# Tuning a helical minibinder against RsbRD

A tryptophan sits among leucines and arginines on the helical surface of our target, a bacterial protein containing the N-terminal domain of the RsbT co-antagonist RsbRD. A script mutated a 93-residue minibinder against this site, building each mutant on the current lead, the best design so far. Every structure and binding effect here was predicted by computer, and none was measured.

Target sequence: MISQKFVELIEKNAEKLAKAWLQDVRKNVHTPTYHTFDEDLLYGRAFNMYKNLSQWLNVQTPKEQTTKYYLKYGKDRCLEGFPLPELIYSFILYRRHLWLFILHSGFLDTAYELLRGLELNNRVILFFDRALHSMALGYEQCPKKK

Starting binder: SRRRELLRELFEALRVVDDYEVYMVARAFLKGKPEEEIERAVEKEGTEEAKKLFREIKGKSKEEAEKIIERYEEKREEAWRRIDRILEELYRL

Backbone model:
Amino acid sequence: MISQKFVELIEKNAEKLAKAWLQDVRKNVHTPTYHTFDEDLLYGRAFNMYKNLSQWLNVQTPKEQTTKYYLKYGKDRCLEGFPLPELIYSFILYRRHLWLFILHSGFLDTAYELLRGLELNNRVILFFDRALHSMALGYEQCPKKK
Amino acid sequence: SRRRELLRELFEALRVVDDYEVYMVARAFLKGKPEEEIERAVEKEGTEEAKKLFREIKGKSKEEAEKIIERYEEKREEAWRRIDRILEELYRL
């Protein structure tokens, strides 16, 4: 996979990325429920996302595995009291911080790095489309309306 | 339902803002990366929007390309405003 170097770079920097995401959701006007939610739990979710990015971007990963995981993810967040639009925005921010990191890295300055970045974006689009759709469906299956 | 309609509209708008390849192509061009190298990458792995941007800026001066890139940035900003409106309405349901 030509984007593997970027995936490894993101995973190696998962702590930095998770901290940046956390700082954002803790003050972002679009994620007010995140301002008072358990900071350690939020950090752990972001760290797990970035640290295990290769698992989610691997074309060999069965799409049922992604669907099942994010169905549960959406349901669990509903039970914790996150409004659906905030939950969606928090995922938009996962992707935003990933790309801010890549864009500021200087690694897009060669021909090989541009091709790798384009391939990575194609994989990221596919994963986030599937994850967000599954998450929204799981949220609707929540046994408690909050 | 209204919620499903809003989610459909949201995912449509997200496709515009999710395409960071437009940024990558614009950045490569403005930094002076050889056009042949950009073209090869975009033709191999580019989204339709990234390909479209490159075809419009190919052969242009930096100043001409910046004006074209600004139009793509304006499209992205409008998509963000649309996302914000959709999320606010979802919040009220």

That tryptophan, W99, met Y20 and M24 on the binder's helix 2. Binder helix 3 lay along target L114 and L115, while helices 1 and 5 covered the area around target P85, I88 and I92.

## R4D and G46K

Binder R4, in helix 1, grazed target E140, and the loop residue G46 grazed target L118. Computed binding went down sharply, and the mutant was discarded. Neither new side chain held a contact, and binder E21 lost target L118 and N121. Aspartate may have repelled E140, or lysine may have distorted the loop.

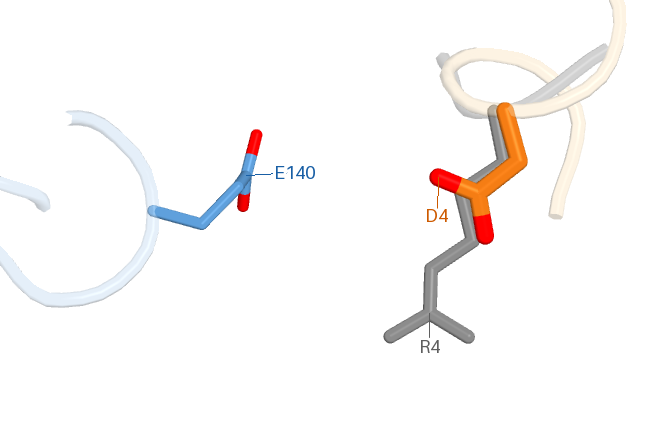
R4D near target E140, with the old side chain in gray, the new one in orange and the target in blue. Only one of the repeated predictions is pictured each time, with dashes for its possible hydrogen bonds; only those that persist from model to model count as bonds in the text.

## E21Q and Y91D

In binder helix 2, E21 rested against target L118 and N121. In helix 5, Y91 covered target P83, P85 and E86, hydrogen-bonding to the last. Computed binding went up, making this the current lead.

Q21 added hydrogen bonds to target N122 and the backbone of L118, while D91 held no contact. Glutamine is the likelier contributor, since its amide can donate hydrogen bonds where glutamate only accepts, but it was not tested alone.

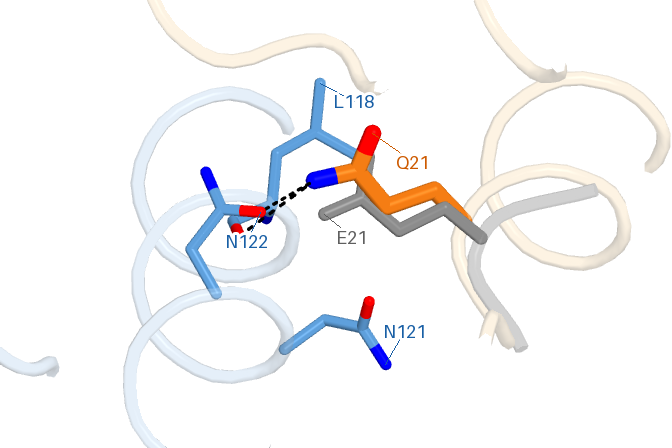
E21Q with target L118, N121 and N122.

## R3M and G46V

Binder R3, in helix 1, had no stable partner, and G46 only brushed target L118. The pair sent computed binding far down and was dropped. M3 reached target A136 and E140, and V46 met L118, but neighboring binder E45 lost its hold on L115 and L118. Both large losses involved G46, suggesting that this loop needs glycine's small size or flexibility.

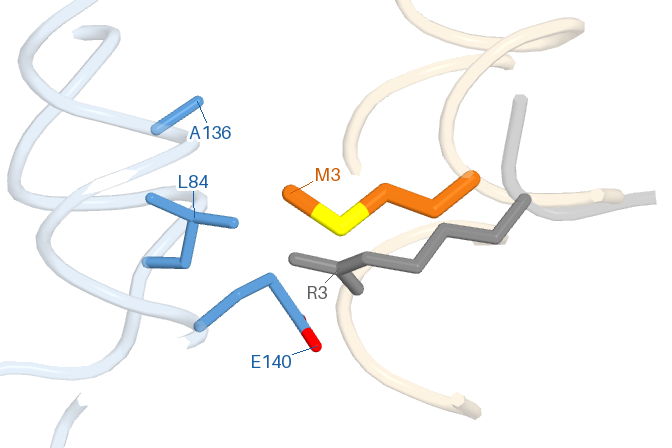
R3M with target L84, A136 and E140, the old binder overlaid on the new pose.

## K33I and D91Y

The binder's loop residue K33 leaned on target L114, while D91 had no lasting contact. Computed binding rose, and both mutations were kept. I33 settled against target D109, T110 and A111, and the restored Y91 recovered its earlier contacts. A branched, nonpolar side chain may fit that turn of the target better, though either mutation could have helped.

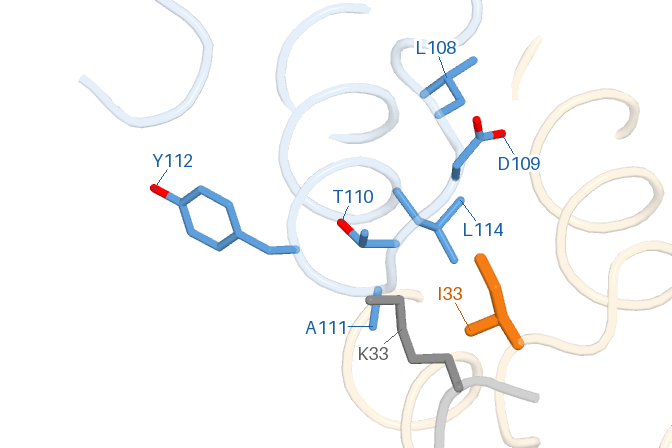
K33I with target D109, T110, A111 and L114.

## L7E and L14K

In binder helix 1, L7 touched target L84 and A136, and L14 touched I92. Computed binding held level, so the lead stayed. E7 lost its partners, whereas K14 kept I92, reached L132 and formed a salt bridge with target D129, close to the positive R95. Gains and losses may have cancelled.

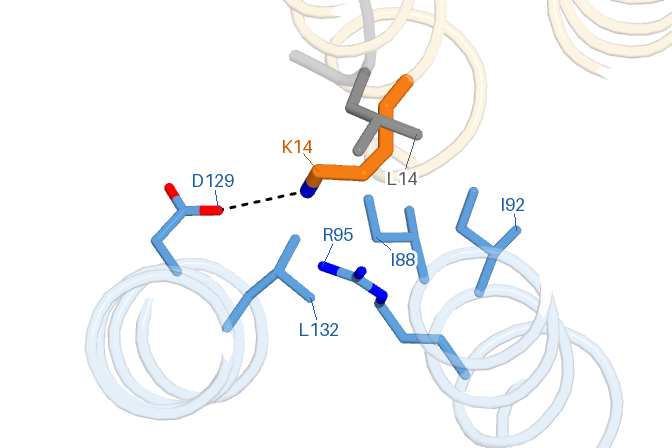
L14K among target I92, R95, D129 and L132.

## F11L and L87R

Binder F11, in helix 1, lay against target L132 and H133, and L87, in helix 5, against P85 and Y89. With computed binding about the same, neither mutation was adopted. Both replacements kept those partners, probably because leucine and arginine's long stem still offer nonpolar surface. R87 also hydrogen-bonded to target H30.

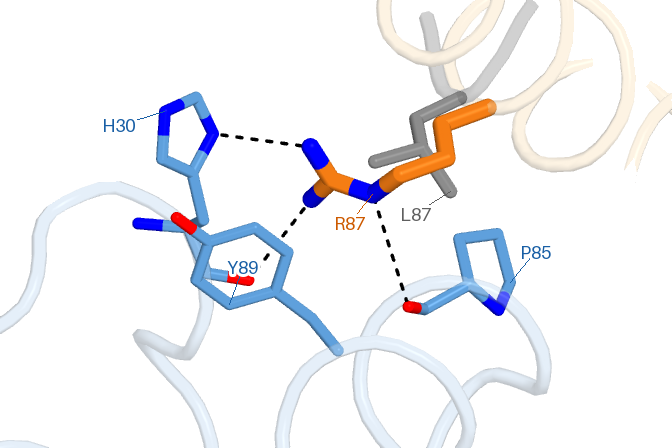
L87R with target H30, P85 and Y89.

## Y23F and L90F

Y23 in binder helix 2 contacted target L103, and L90 in helix 5 contacted P85. Computed binding hardly moved, and the lead stood. F23 lost L103, while F90 simply kept P85, so the larger ring apparently found nothing more to cover.

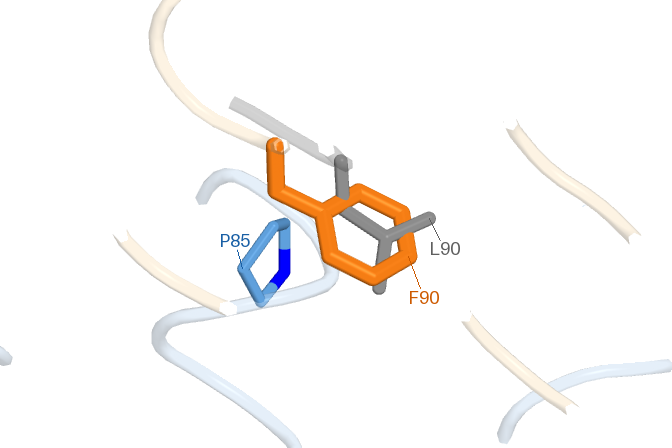
L90F beside target P85.

## R27Q and W80F

From binder helix 2, R27 hydrogen-bonded to the backbone of target L108 and formed a salt bridge with D109. W80, in helix 5, touched target I92. Computed binding was essentially unchanged, and the pair was set aside. Q27 bonded to the backbone of target L103 instead, and F80 only skimmed I92. The original contacts seem to have been replaceable.

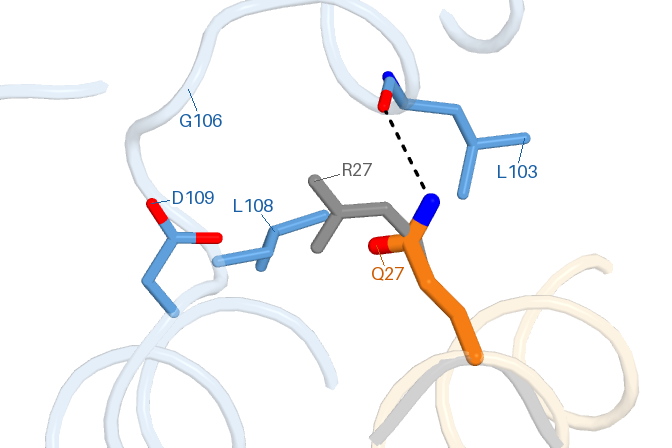
R27Q with target L103, L108 and D109.

## R3W and L90Y

Binder R3 lightly touched target L84 and E140, while L90 sat on P85. Neither computed binding nor the lead changed appreciably. W3 rested on L84 and Y90 spanned target P83 and P85, but binder Y91 lost those same prolines. One tyrosine may just have taken over from the other, and the mutant was not kept.

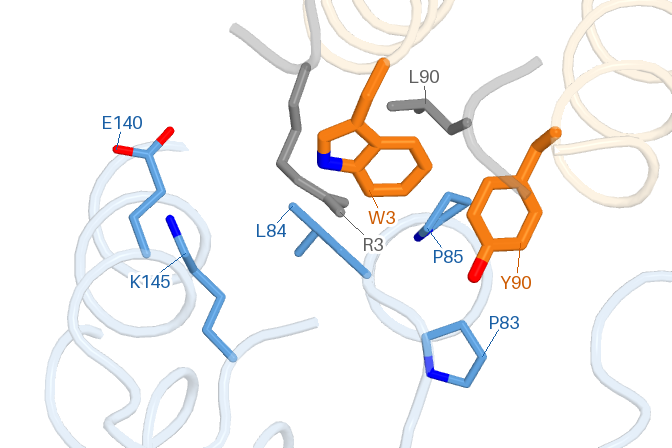
R3W and L90Y with target P83, L84, P85 and E140.

## R27I and Y91K

Binder R27 held target L108 and D109, and Y91 covered P83, P85 and E86. Computed binding stayed flat, leaving the lead in place. I27 kept only a nonpolar contact with L108, and K91 scarcely reached P85. Binder K31 picked up a hydrogen bond to the L108 backbone, perhaps compensating.

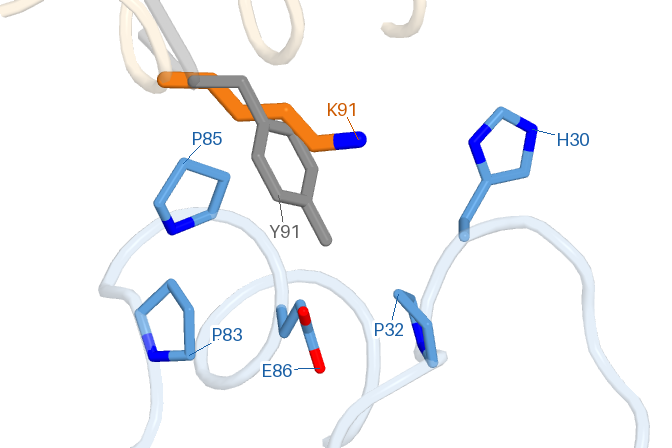
Y91K with target P83, P85 and E86.

## Y20R

Y20, in binder helix 2, lay against target R95 and W99. This single mutation moved computed binding up and joined the current lead.

R20 stayed on W99, its backbone hydrogen-bonded to target N121, and binder R15 gained a salt bridge with target D129. Arginine can interact favorably with a tryptophan ring, which might outweigh its closeness to the positive R95. The R15 bridge is a weaker explanation, having also appeared with F11L and L87R without a gain.

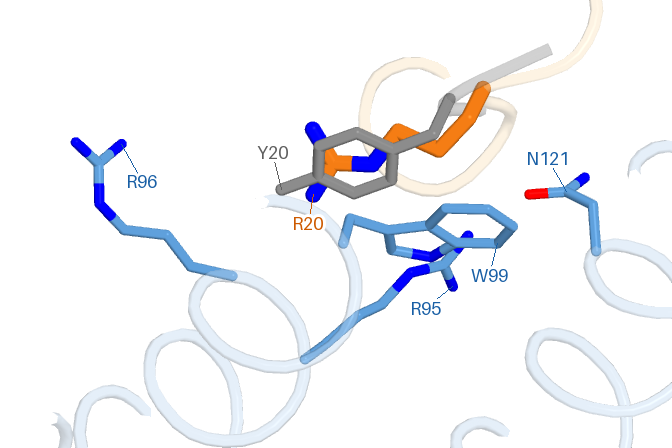
Y20R among target R95, R96, W99 and N121.

## W80F

Binder W80 still rested on target I92. Shrinking the ring left computed binding much as it was, and tryptophan stayed. F80 made no stable contact, which suggests that this position contributed little.

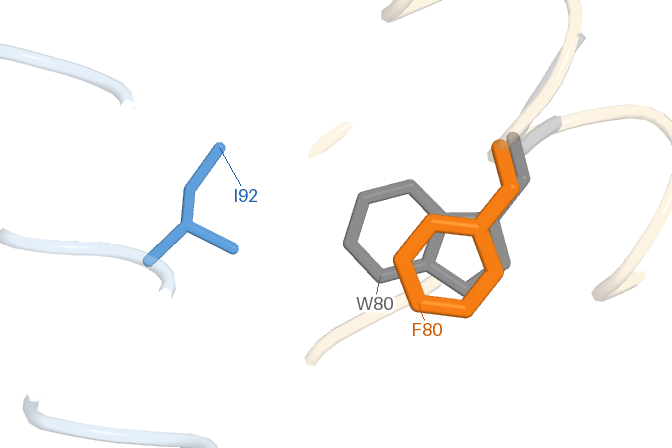
W80F near target I92.

## R27K and E37D

Binder R27 bonded to target D109 and the L108 backbone, while E37, in helix 3, touched A111. Computed binding showed no real shift, so the lead was retained. D37 kept A111, and K27 lay against L108 without either polar bond, again implying that those bonds were dispensable.

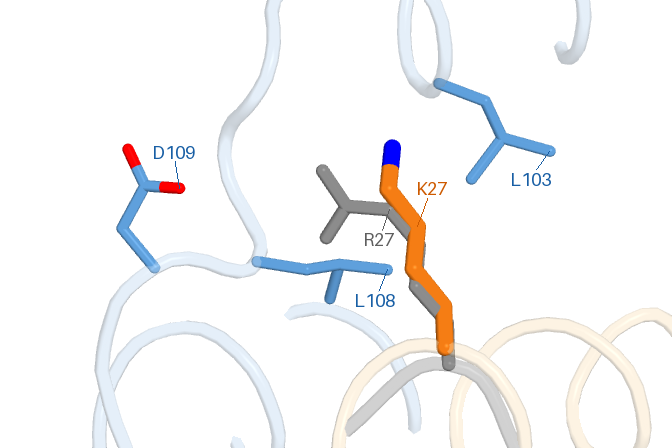
R27K with target L103, L108 and D109.

## R3H and E45D

Binder R3 touched target E140. E45, in helix 3, lay across target L115, L118 and the like-charged E119, bonding to N122 through both backbone and side chain. Computed binding remained steady, and the mutant was passed over. H3 hydrogen-bonded to E140, while D45 lost the side-chain bond to N122, possibly an even trade.

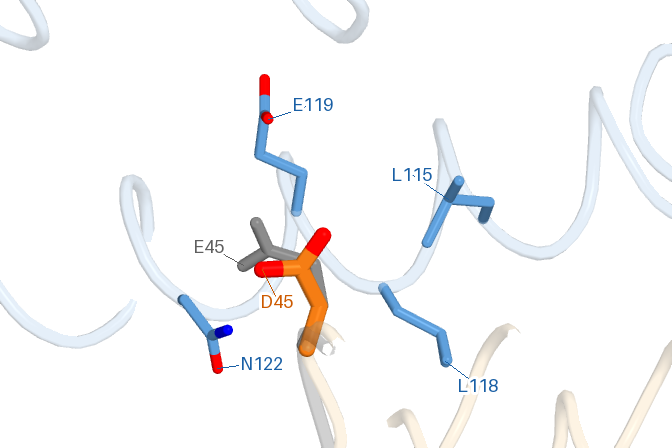
E45D with target L115, L118, E119 and N122.

## D18N and E45K

D18, in binder helix 1, formed a salt bridge with target R95, while binder E45 sat near the negative E119. Computed binding came out about equal, and the lead carried on. N18 held R95 through hydrogen bonds, and K45 formed a salt bridge with E119 while keeping the leucine contacts. The new bridge may have offset the lost one.

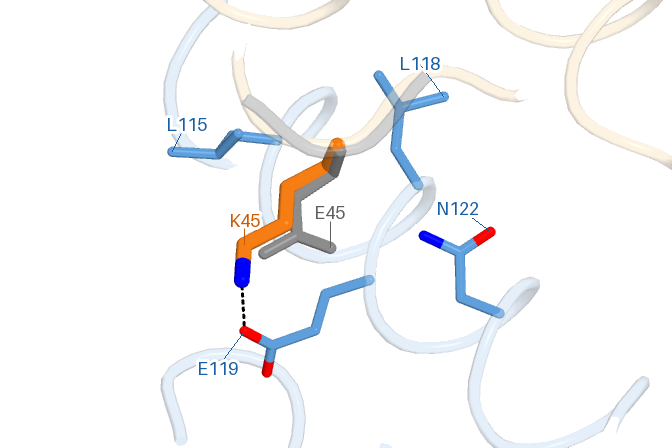
E45K with target L115, L118, E119 and N122.

## Y91N

Binder Y91 covered target P83 and P85 and hydrogen-bonded to E86. The swap made little difference to computed binding and was not kept. N91 touched only P85, so the tyrosine's wider contacts seem to have mattered little. That points, indirectly, to K33I as the source of the earlier gain.

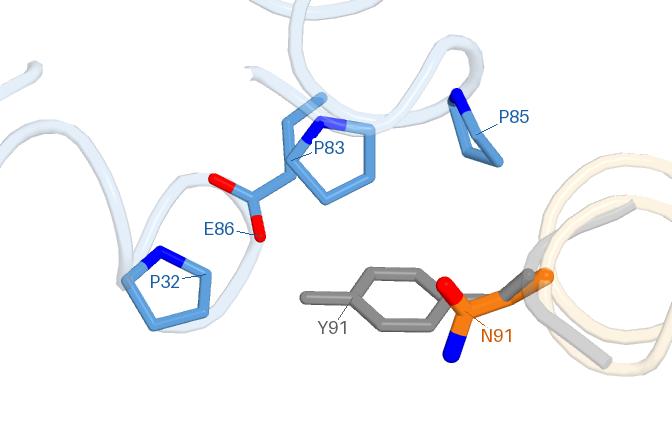
Y91N with target P32, P83, P85 and E86.

## F11Y and I33T

Binder F11 met target L132 and H133, and I33 met T110 and A111. Computed binding stayed about where it was, as did the lead. Y11 kept only H133, and T33 merely grazed target D109. The contacts do not explain this tolerance, which cautions against treating isoleucine as essential.

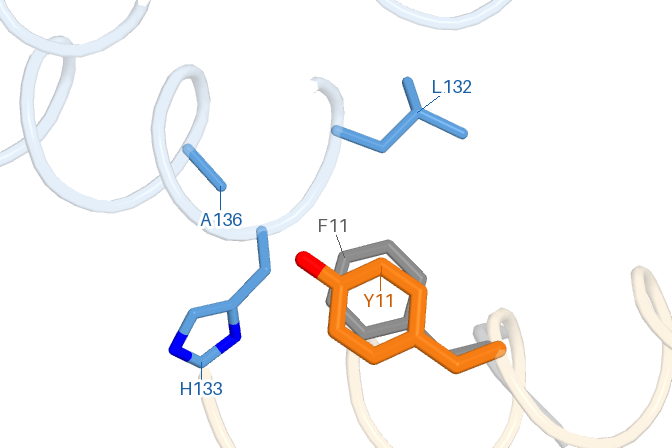
F11Y with target L132, H133 and A136.

## The final design: E21Q, K33I and Y20R

The best design carried these three mutations, with position 91 back at tyrosine. Its computed binding was far above that of the start, and its interface was predicted with confidence.

Final binder: SRRRELLRELFEALRVVDDRQVYMVARAFLKGIPEEEIERAVEKEGTEEAKKLFREIKGKSKEEAEKIIERYEEKREEAWRRIDRILEELYRL

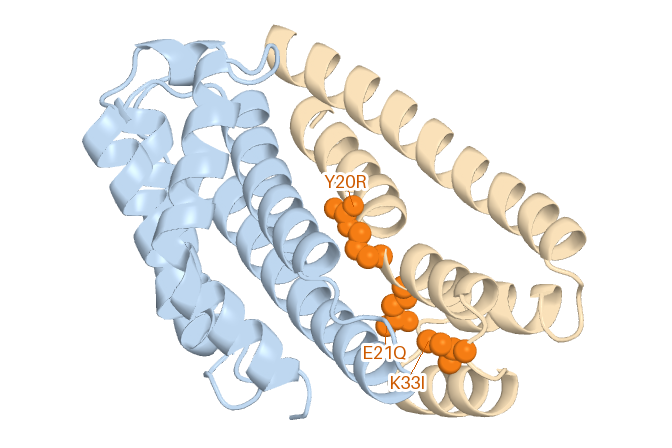
The final complex, with the target in pale blue, the binder in pale orange and side chains that differ from the start as orange spheres.

## What this target wants

The predictions favor a broad nonpolar footprint. Binder L7, L10, F11 and L14 covered target L84, I88, L132 and I92, while binder M24, I38 and A41 covered W99 and the leucines around L114 and L118. Several of these positions were never mutated, so their importance is inferred from structure.

The clearest preference was for arginine over tyrosine at binder position 20, against target W99. Paired mutations also supported a neutral hydrogen-bond donor at 21, facing target L118 and N122, and an uncharged, branched residue at 33. Binder positions 27, 80, 90 and 91 were forgiving, and position 45 accepted either charge while its leucine contacts survived.

The main thing to avoid appears to be replacing binder G46. Both mutants that did so, each with a second mutation, disturbed contacts with target L118 and sent computed binding far down. The predictions favor keeping glycine there and preserving the fit around W99 and L118.